Client: The target is a bacterial TfoX N-terminal domain-containing protein: MKRRKGCTEQKMFGGVCFMINGNMCVGPWKGSLIVRLAKEDHEKTQSLPHAKPMDITGRVMKGWARIEPAGISDDDDLKTWIDRAAKHARSLPAK

The starting nanobody, numbered sequentially along its chain, is: QVQLQESGGGLVQPGGSLRLSCAASGTTSIFDIVGWYRQAPGKERELVASIIFESFTLYAESVEGRFTISRDNVKNTLYLQMNSLKPEDTAMYYCRDYETDSWGQGTQVTVSS

Structure prediction before any mutation:
Amino acid sequence: MKRRKGCTEQKMFGGVCFMINGNMCVGPWKGSLIVRLAKEDHEKTQSLPHAKPMDITGRVMKGWARIEPAGISDDDDLKTWIDRAAKHARSLPAK
Amino acid sequence: QVQLQESGGGLVQPGGSLRLSCAASGTTSIFDIVGWYRQAPGKERELVASIIFESFTLYAESVEGRFTISRDNVKNTLYLQMNSLKPEDTAMYYCRDYETDSWGQGTQVTVSS
């Protein structure tokens, strides 16, 4: 299991979860990357390549996205998604 | 192979409280994304609450403010604290581990005067 960039605070059961100031940022899911972005950007995010709604719970979670493997197979693309999510997580109140 | 076992259901009066538990066995790799679902007679199974990774909780609108999902990673146990129970909350309650797509056998909650 590869160490995630910026994952400094906690490890989740069964994996490593990337968190900033106690707020979820990114997490791996069955080859995809779950990212948390601003609710206000939900439609903008869904217009990006390989971004799908985060709906594995049975409802769409506004602002969140599931990035398909093709969208993170390139290390630069993966870094871009992680950086985008980290910017949002830093904007949230610390937990 | 994950095995999930719910407990804590029962008969309770409106306004009462129950705490459901879901014990996991067979692996220590669950609980990245976990949740509680319920199914009333004649209805589709519906999401009640989820924990996504460590810190994000999600609730159905009908239970928000009344129910609290939590977990104990040391005991591999997921909880649902249910307060201010209503007859509409009557259902079989199931826990689910999304990684393995595993379900428990369910625990019945009945809210009746």

Consultant: All the structures and outcomes here are computed predictions, and none has been confirmed by experiment.

Client: What does Ser29Arg/Ile30Met in CDR1 do?

Consultant: Predicted binding is essentially unchanged. Arg29 rests against the target's Phe13, which serine only grazed, while Met30 gives up most of isoleucine's contact with that ring. One contact seems to replace the other, and we keep the starting design.

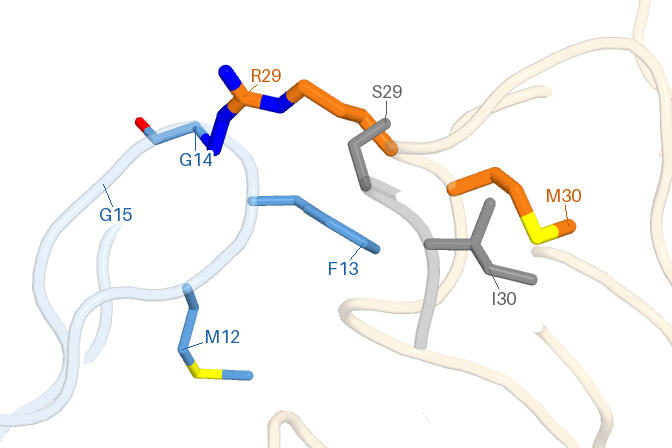
Ser29Arg/Ile30Met near the target's Phe13, with old side chains in gray, new ones in orange and target residues in blue. Throughout, dashed lines are the polar contacts of just the one model drawn; the text counts only contacts that most of the models share.

Client: How about Ile52Thr/Leu58Met in CDR2?

Consultant: That ranks worse. Ile52 sat against the target's Met54, Met61 and Trp64, and Leu58 against its Thr57, Arg59 and Met61. The variant cannot be placed reliably, so its contacts are unknown. Small, polar threonine may suit that greasy patch poorly, but either mutation could be responsible.

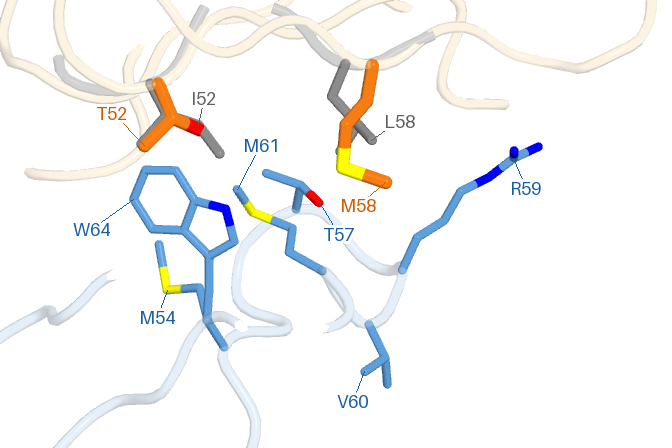
Ile52Thr/Leu58Met with the target's Met54, Thr57, Arg59, Met61 and Trp64.

Client: And Phe53His, in the same loop?

Consultant: It is predicted to be harmful. Phe53 lay among the target's Cys17, Met24, Gly27 and Ile34, and with histidine no dependable binding mode emerges. This nonpolar hollow probably offers little to a smaller ring whose nitrogens need hydrogen-bond partners.

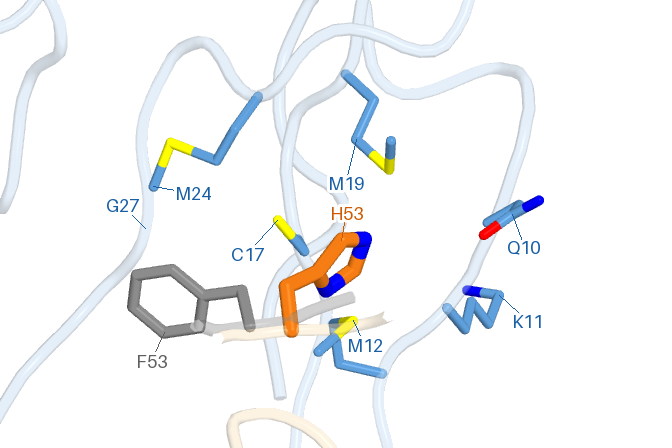
Phe53His, laid onto the earlier design's pose, near the target's Cys17, Met24 and Gly27.

Client: What happens with Phe56Tyr/Glu99Tyr, in CDR2 and CDR3?

Consultant: Predicted binding is improved, making this the best design so far. Tyr56 retains phenylalanine's contacts with the target's Arg36, Met61 and Trp64. Tyr99, like glutamate, touches the target's Trp29 and forms a backbone hydrogen bond to its Lys30, but also lies against Lys30 and Phe13. That broader coverage could explain the gain, though the mutations are not separated.

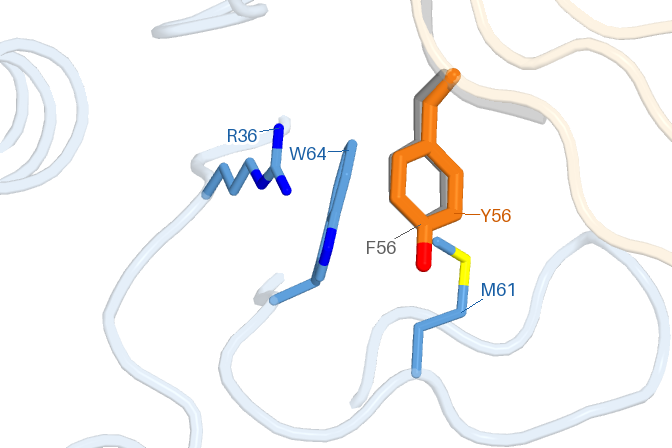
Phe56Tyr beside the target's Arg36, Met61 and Trp64.

Client: Building on both tyrosines, what does Tyr56Leu give?

Consultant: A predicted loss. Leucine still meets the target's Met61 and Trp64 but no longer its Arg36, and the binder's Ile52 loses Trp64. A branched side chain may fit here less well than a flat ring, and disturb its neighbor too.

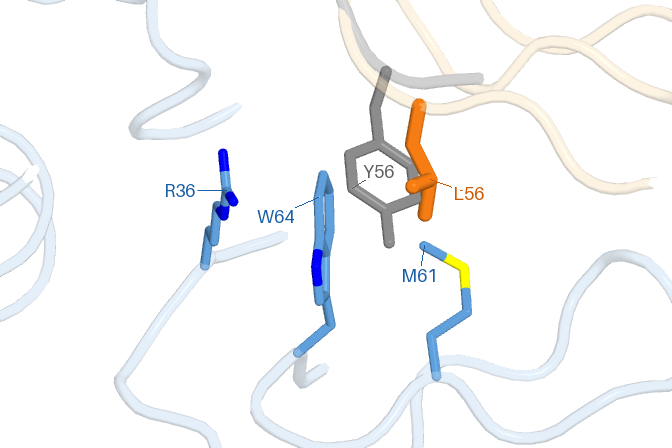
Tyr56Leu with the target's Arg36, Met61 and Trp64.

Client: What about Phe53Asn/Leu58Val?

Consultant: The pair underperforms in silico. Phe53 was touching the target's Met12, Met24, Gly27 and Ile34, whereas asparagine finds no lasting partner. Val58 keeps leucine's partners, but the nanobody shifts and its framework Tyr37 loses a hydrogen bond to the backbone of the target's Thr57. I suspect the vacated hollow, without being able to clear valine.

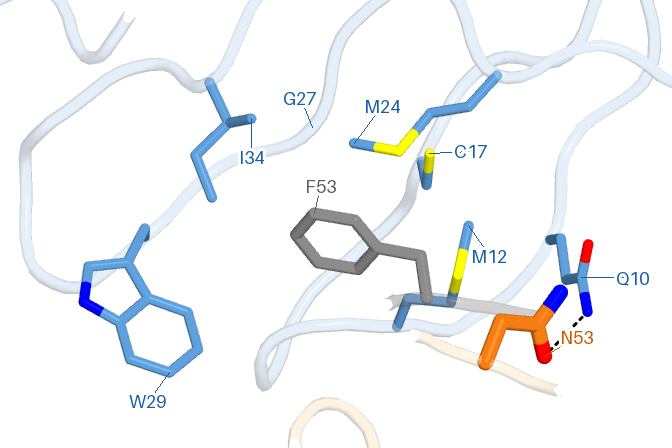
Phe53Asn among the target's Met12, Met24, Gly27 and Ile34.

Client: How does Tyr99Val fare?

Consultant: It ranks far worse. Tyrosine covered the target's Phe13, Trp29 and Lys30, and with valine the complex becomes too uncertain to describe. Valine is presumably too short for a surface that both tyrosine and glutamate can reach.

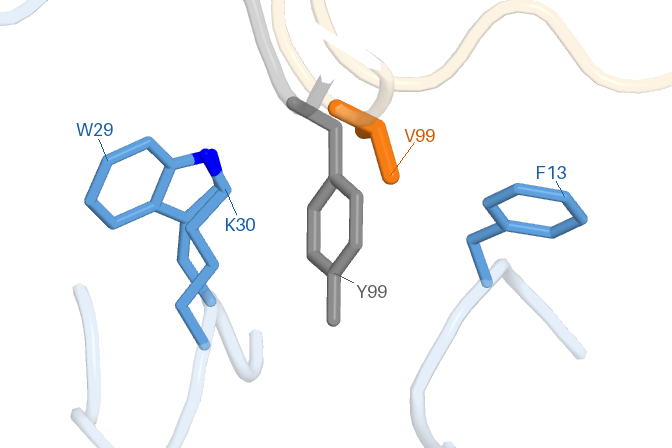
Tyr99Val near the target's Phe13, Trp29 and Lys30.

Client: And Phe53Ile?

Consultant: Predicted binding is sharply reduced. No trustworthy arrangement replaces the one with phenylalanine against the target's Met24, Gly27 and Ile34. Isoleucine is hydrophobic too, so shape appears to matter: a flat ring can lie close over a glycine in a way a branched chain cannot.

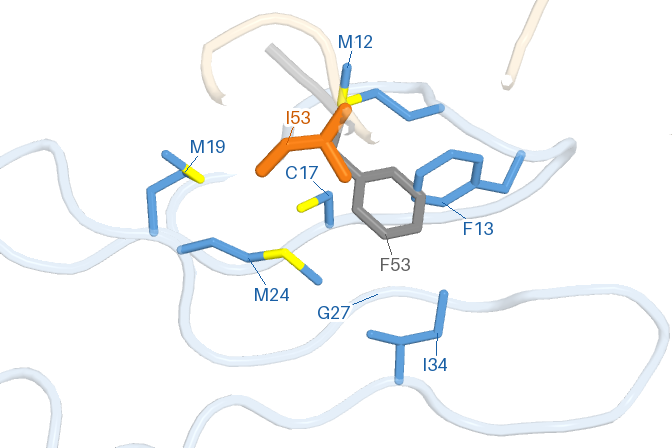
Phe53Ile with the target's Met12, Met24, Gly27 and Ile34.

Client: What does Tyr56Arg do?

Consultant: It brings a large predicted loss. The ring's contacts with the target's Arg36, Met61 and Trp64 give way to an unresolved placement. Putting a positive charge beside Arg36 plausibly causes repulsion.

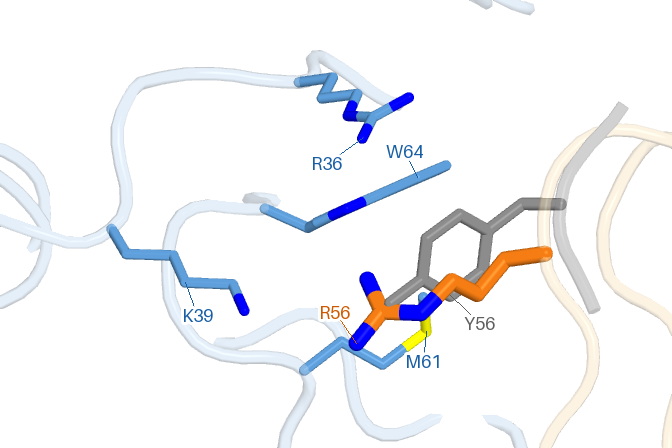
Tyr56Arg near the target's Arg36, Lys39, Met61 and Trp64.

Client: Suppose we take Ile52Phe/Phe53Leu?

Consultant: That is predicted to be harmful, and the new contacts cannot be read with confidence. Phenylalanine may crowd the space Ile52 occupied by the target's Met54, Thr57, Met61 and Trp64, while leucine removes the ring from the hollow by its Met24. Either could account for the result.

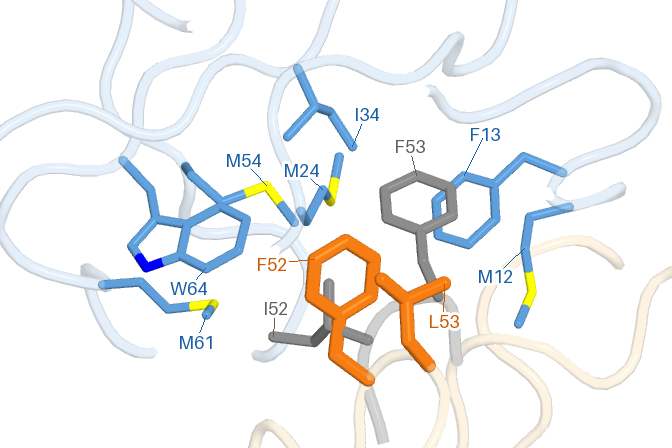
Ile52Phe/Phe53Leu with the target's Met24, Ile34, Met54, Met61 and Trp64.

Client: What about Tyr98Asn in CDR3?

Consultant: It outperforms the best design so far in silico and is carried forward. Asparagine gives up tyrosine's contact with the target's Thr57, stays against its Trp29 and Ile56, and adds a hydrogen bond to the Ile56 backbone. A well-placed amide seems to be worth more here than bulk.

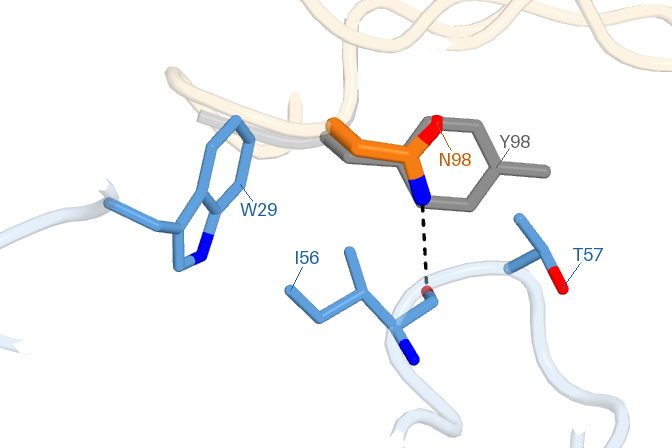
Tyr98Asn beside the target's Trp29, Ile56 and Thr57.

Client: With Asn98 in place, how does Tyr56Asn/Arg96Lys do?

Consultant: It is predicted to be harmless, with no gain to keep. Asn56 touches only the target's Trp64, dropping Arg36 and Met61. In CDR3, Lys96 loses arginine's faint contact with the target's Ile56 and Thr57, and the Asn98 hydrogen bond disappears. The contacts don't explain why this costs so little, and they caution against calling the ring at 56 essential.

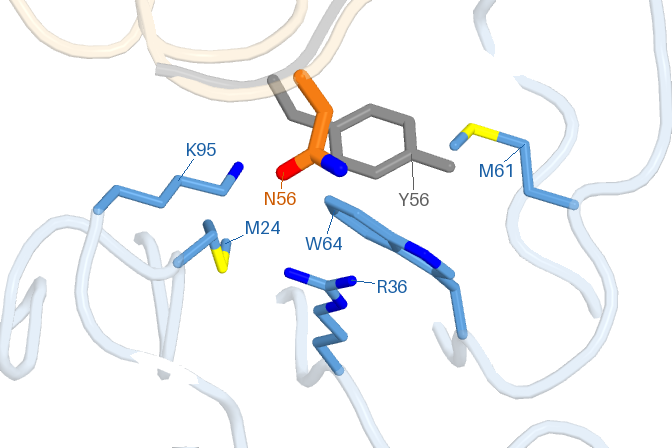
Tyr56Asn with the target's Arg36, Met61 and Trp64.

Client: And Ser50Arg in CDR2?

Consultant: Predicted binding is greatly reduced. Serine only brushed the target's Thr57, and with arginine the nanobody has no reliable placement. A light contact need not mean spare room, and a long, charged side chain probably collides with that target loop.

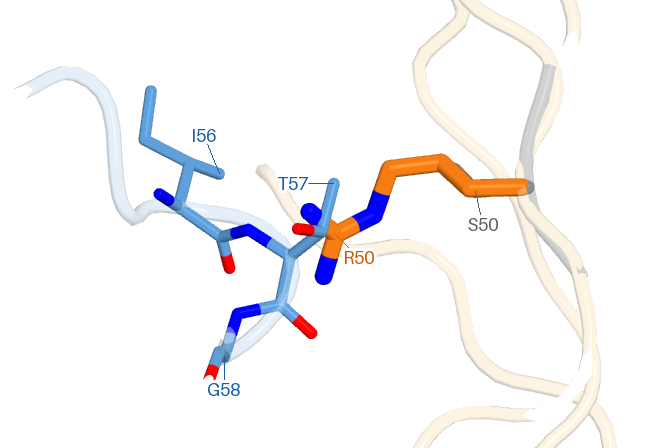
Ser50Arg, laid onto the earlier design's pose, by the target's Ile56, Thr57 and Gly58.

Client: What comes of Asn98Asp?

Consultant: It ranks worse. Aspartate still touches the target's Trp29 and Ile56 but lacks the hydrogen bond to the Ile56 backbone, likely because it cannot donate one as an amide can. The binder's Arg96 bonds to that backbone instead, evidently without making up the difference, and its Leu58 loses the target's Thr57.

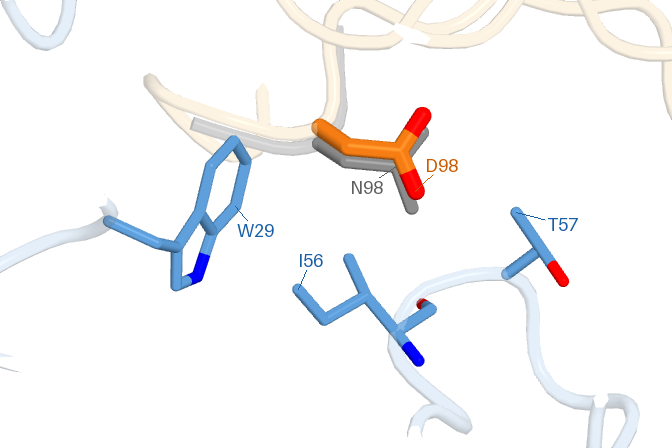
Asn98Asp next to the target's Trp29, Ile56 and Thr57.

Client: How about Tyr56His/Asn98Tyr?

Consultant: This underperforms by a wide margin in silico. His56 keeps the target's Met61 and Trp64 but loses its Arg36. Tyr98 regains the target's Thr57 at the expense of the backbone hydrogen bond, while the binder's Glu54 gains a bond to the target's Gln10. Undoing the helpful Tyr98Asn probably explains part of the drop, and histidine may add to it.

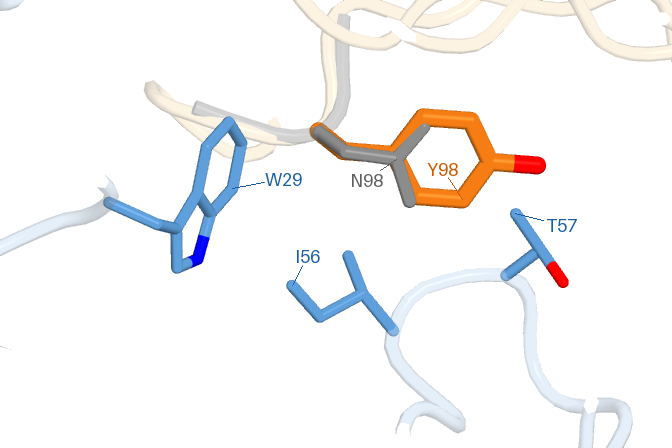
Asn98Tyr with the target's Trp29, Ile56 and Thr57.

Client: What does Ile30Arg/Glu54Gly do, across CDR1 and CDR2?

Consultant: It gives a predicted gain and becomes the best design so far. Neither Ile30 nor Glu54 had a persistent target contact by this stage. Arg30 just skims the target's Gly15 and Gly54 has no regular partner, so the contacts don't explain the result. Glycine might ease the CDR2 turn, but neither mutation can be credited alone.

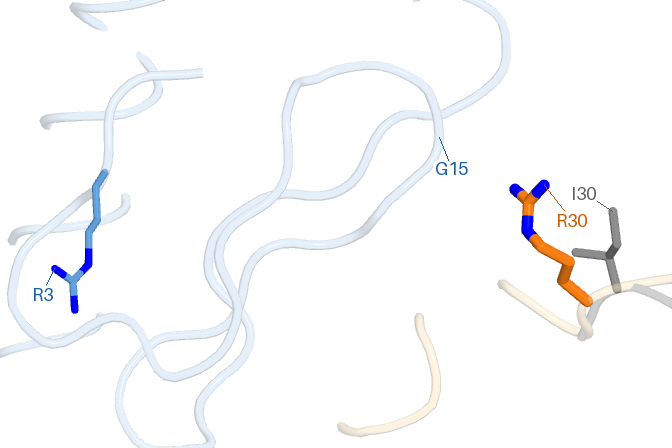
Ile30Arg near the target's Arg3 and Gly15.

Client: On that design, what about Leu58Asp?

Consultant: Predicted binding is about the same, so leucine stays. Aspartate exchanges leucine's packing against the target's Thr57, Arg59 and Met61 for a salt bridge with Arg59, and the binder's Asn98 loses its hydrogen bond. The charge pairing may roughly offset those losses.

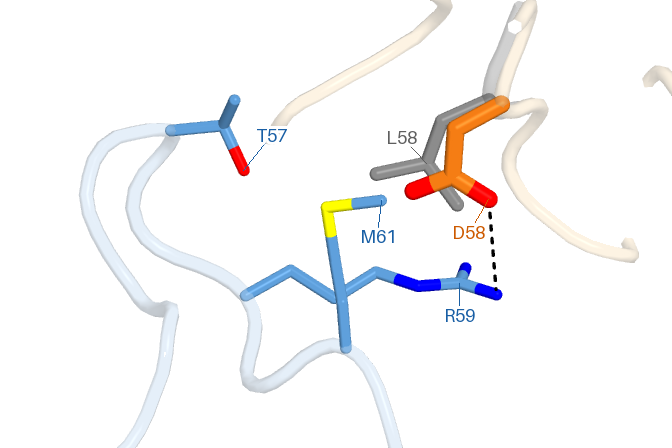
Leu58Asp beside the target's Thr57, Arg59 and Met61.

Client: And Ile33Phe/Tyr99Ile, in CDR1 and CDR3?

Consultant: Together they are predicted to be very harmful. Phe33 keeps the target's Trp29 but trades its Ile56 for Met12. Ile99 keeps Trp29 and the backbone bond to the target's Lys30, but lies against Phe13 instead of Lys30. The binder's Asp32 also engages Phe13, and its Phe53 moves from Trp29 to Pro28. Meanwhile, the binder's Ile52 and Tyr56 lose the target's Met54 and Met61, respectively. New contacts seem to come at the cost of the central fit, and either mutation could be the cause.

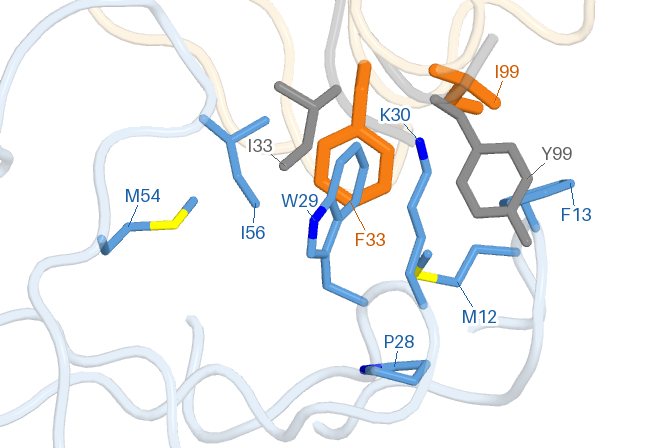
Tyr99Ile and Ile33Phe with the target's Met12, Phe13, Trp29, Lys30 and Ile56.

Client: How does Ser55Trp/Asn98Thr turn out?

Consultant: It ranks much worse. In CDR2, Trp55 adds the target's Gln10 to the Met19 contact serine already had. Thr98 stays against the target's Trp29 and Ile56 but loses the backbone hydrogen bond. As with Asp98, the binder's Arg96 takes over that bonding and its Leu58 leaves the target's Thr57. This recurring pattern casts suspicion on threonine, though tryptophan's bulk may contribute.

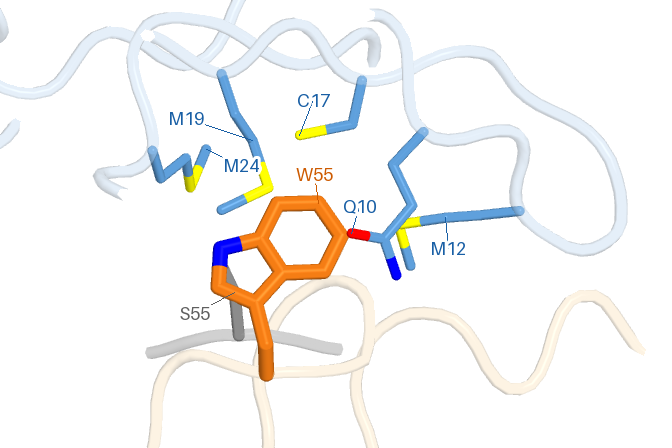
Ser55Trp near the target's Gln10 and Met19.

Client: Which design comes out best overall?

Consultant: The one carrying Ile30Arg/Glu54Gly/Phe56Tyr/Tyr98Asn/Glu99Tyr. It ranks far better than the start, although its predicted interface is only moderately confident. Its sequence is: QVQLQESGGGLVQPGGSLRLSCAASGTTSRFDIVGWYRQAPGKERELVASIIFGSYTLYAESVEGRFTISRDNVKNTLYLQMNSLKPEDTAMYYCRDNYTDSWGQGTQVTVSS

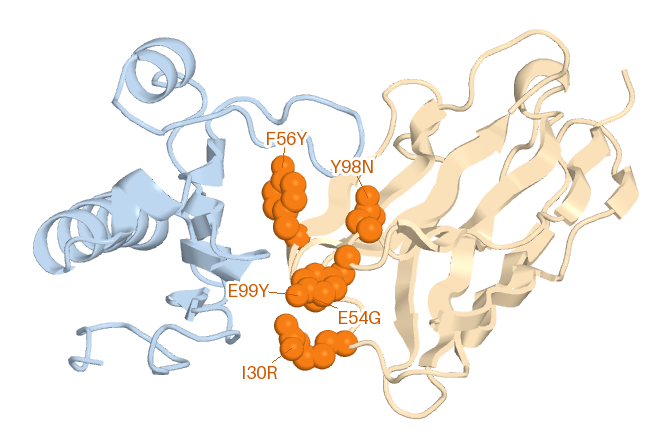
The whole final complex, with the target in pale blue, the binder in pale orange and side chains that differ from the start as orange spheres.

Client: So what does this target want from a binder?

Consultant: The predictions favor a hydrophobic CDR2 at the center. Phe53 sets a flat, nonpolar ring among the target's Cys17, Met24, Gly27, Trp29 and Ile34, and every variant replacing it ranks worse. Ile52 supplies a medium-sized aliphatic chain for the target's Met54, Met61 and Trp64, though its replacements appear only in pairs. Tyr56 spans the target's Arg36, Met61 and Trp64 and does better than leucine or arginine, yet asparagine is tolerated alongside Lys96.

Around the target's Trp29, the predictions favor keeping Ile33, with an amide at 98 to bond to the target's Ile56 backbone and tyrosine at 99 lying along its Lys30. Framework Tyr37 bonds to the backbone of the target's Thr57, while the binder's Leu47 and Tyr59 meet the target's Arg59. Position 58 accepts either leucine for packing or aspartate for a salt bridge. At the edge, Arg30 and Gly54 are favored as a pair, for reasons that remain unclear.

The predictions argue against polar or branched replacements at 53, arginine at 50 or 56, aspartate or a return to tyrosine at 98, and short, branched side chains such as valine at 99. They also give no support to adding bulk at 33, 52 or 55, although each of those changes comes with a second mutation.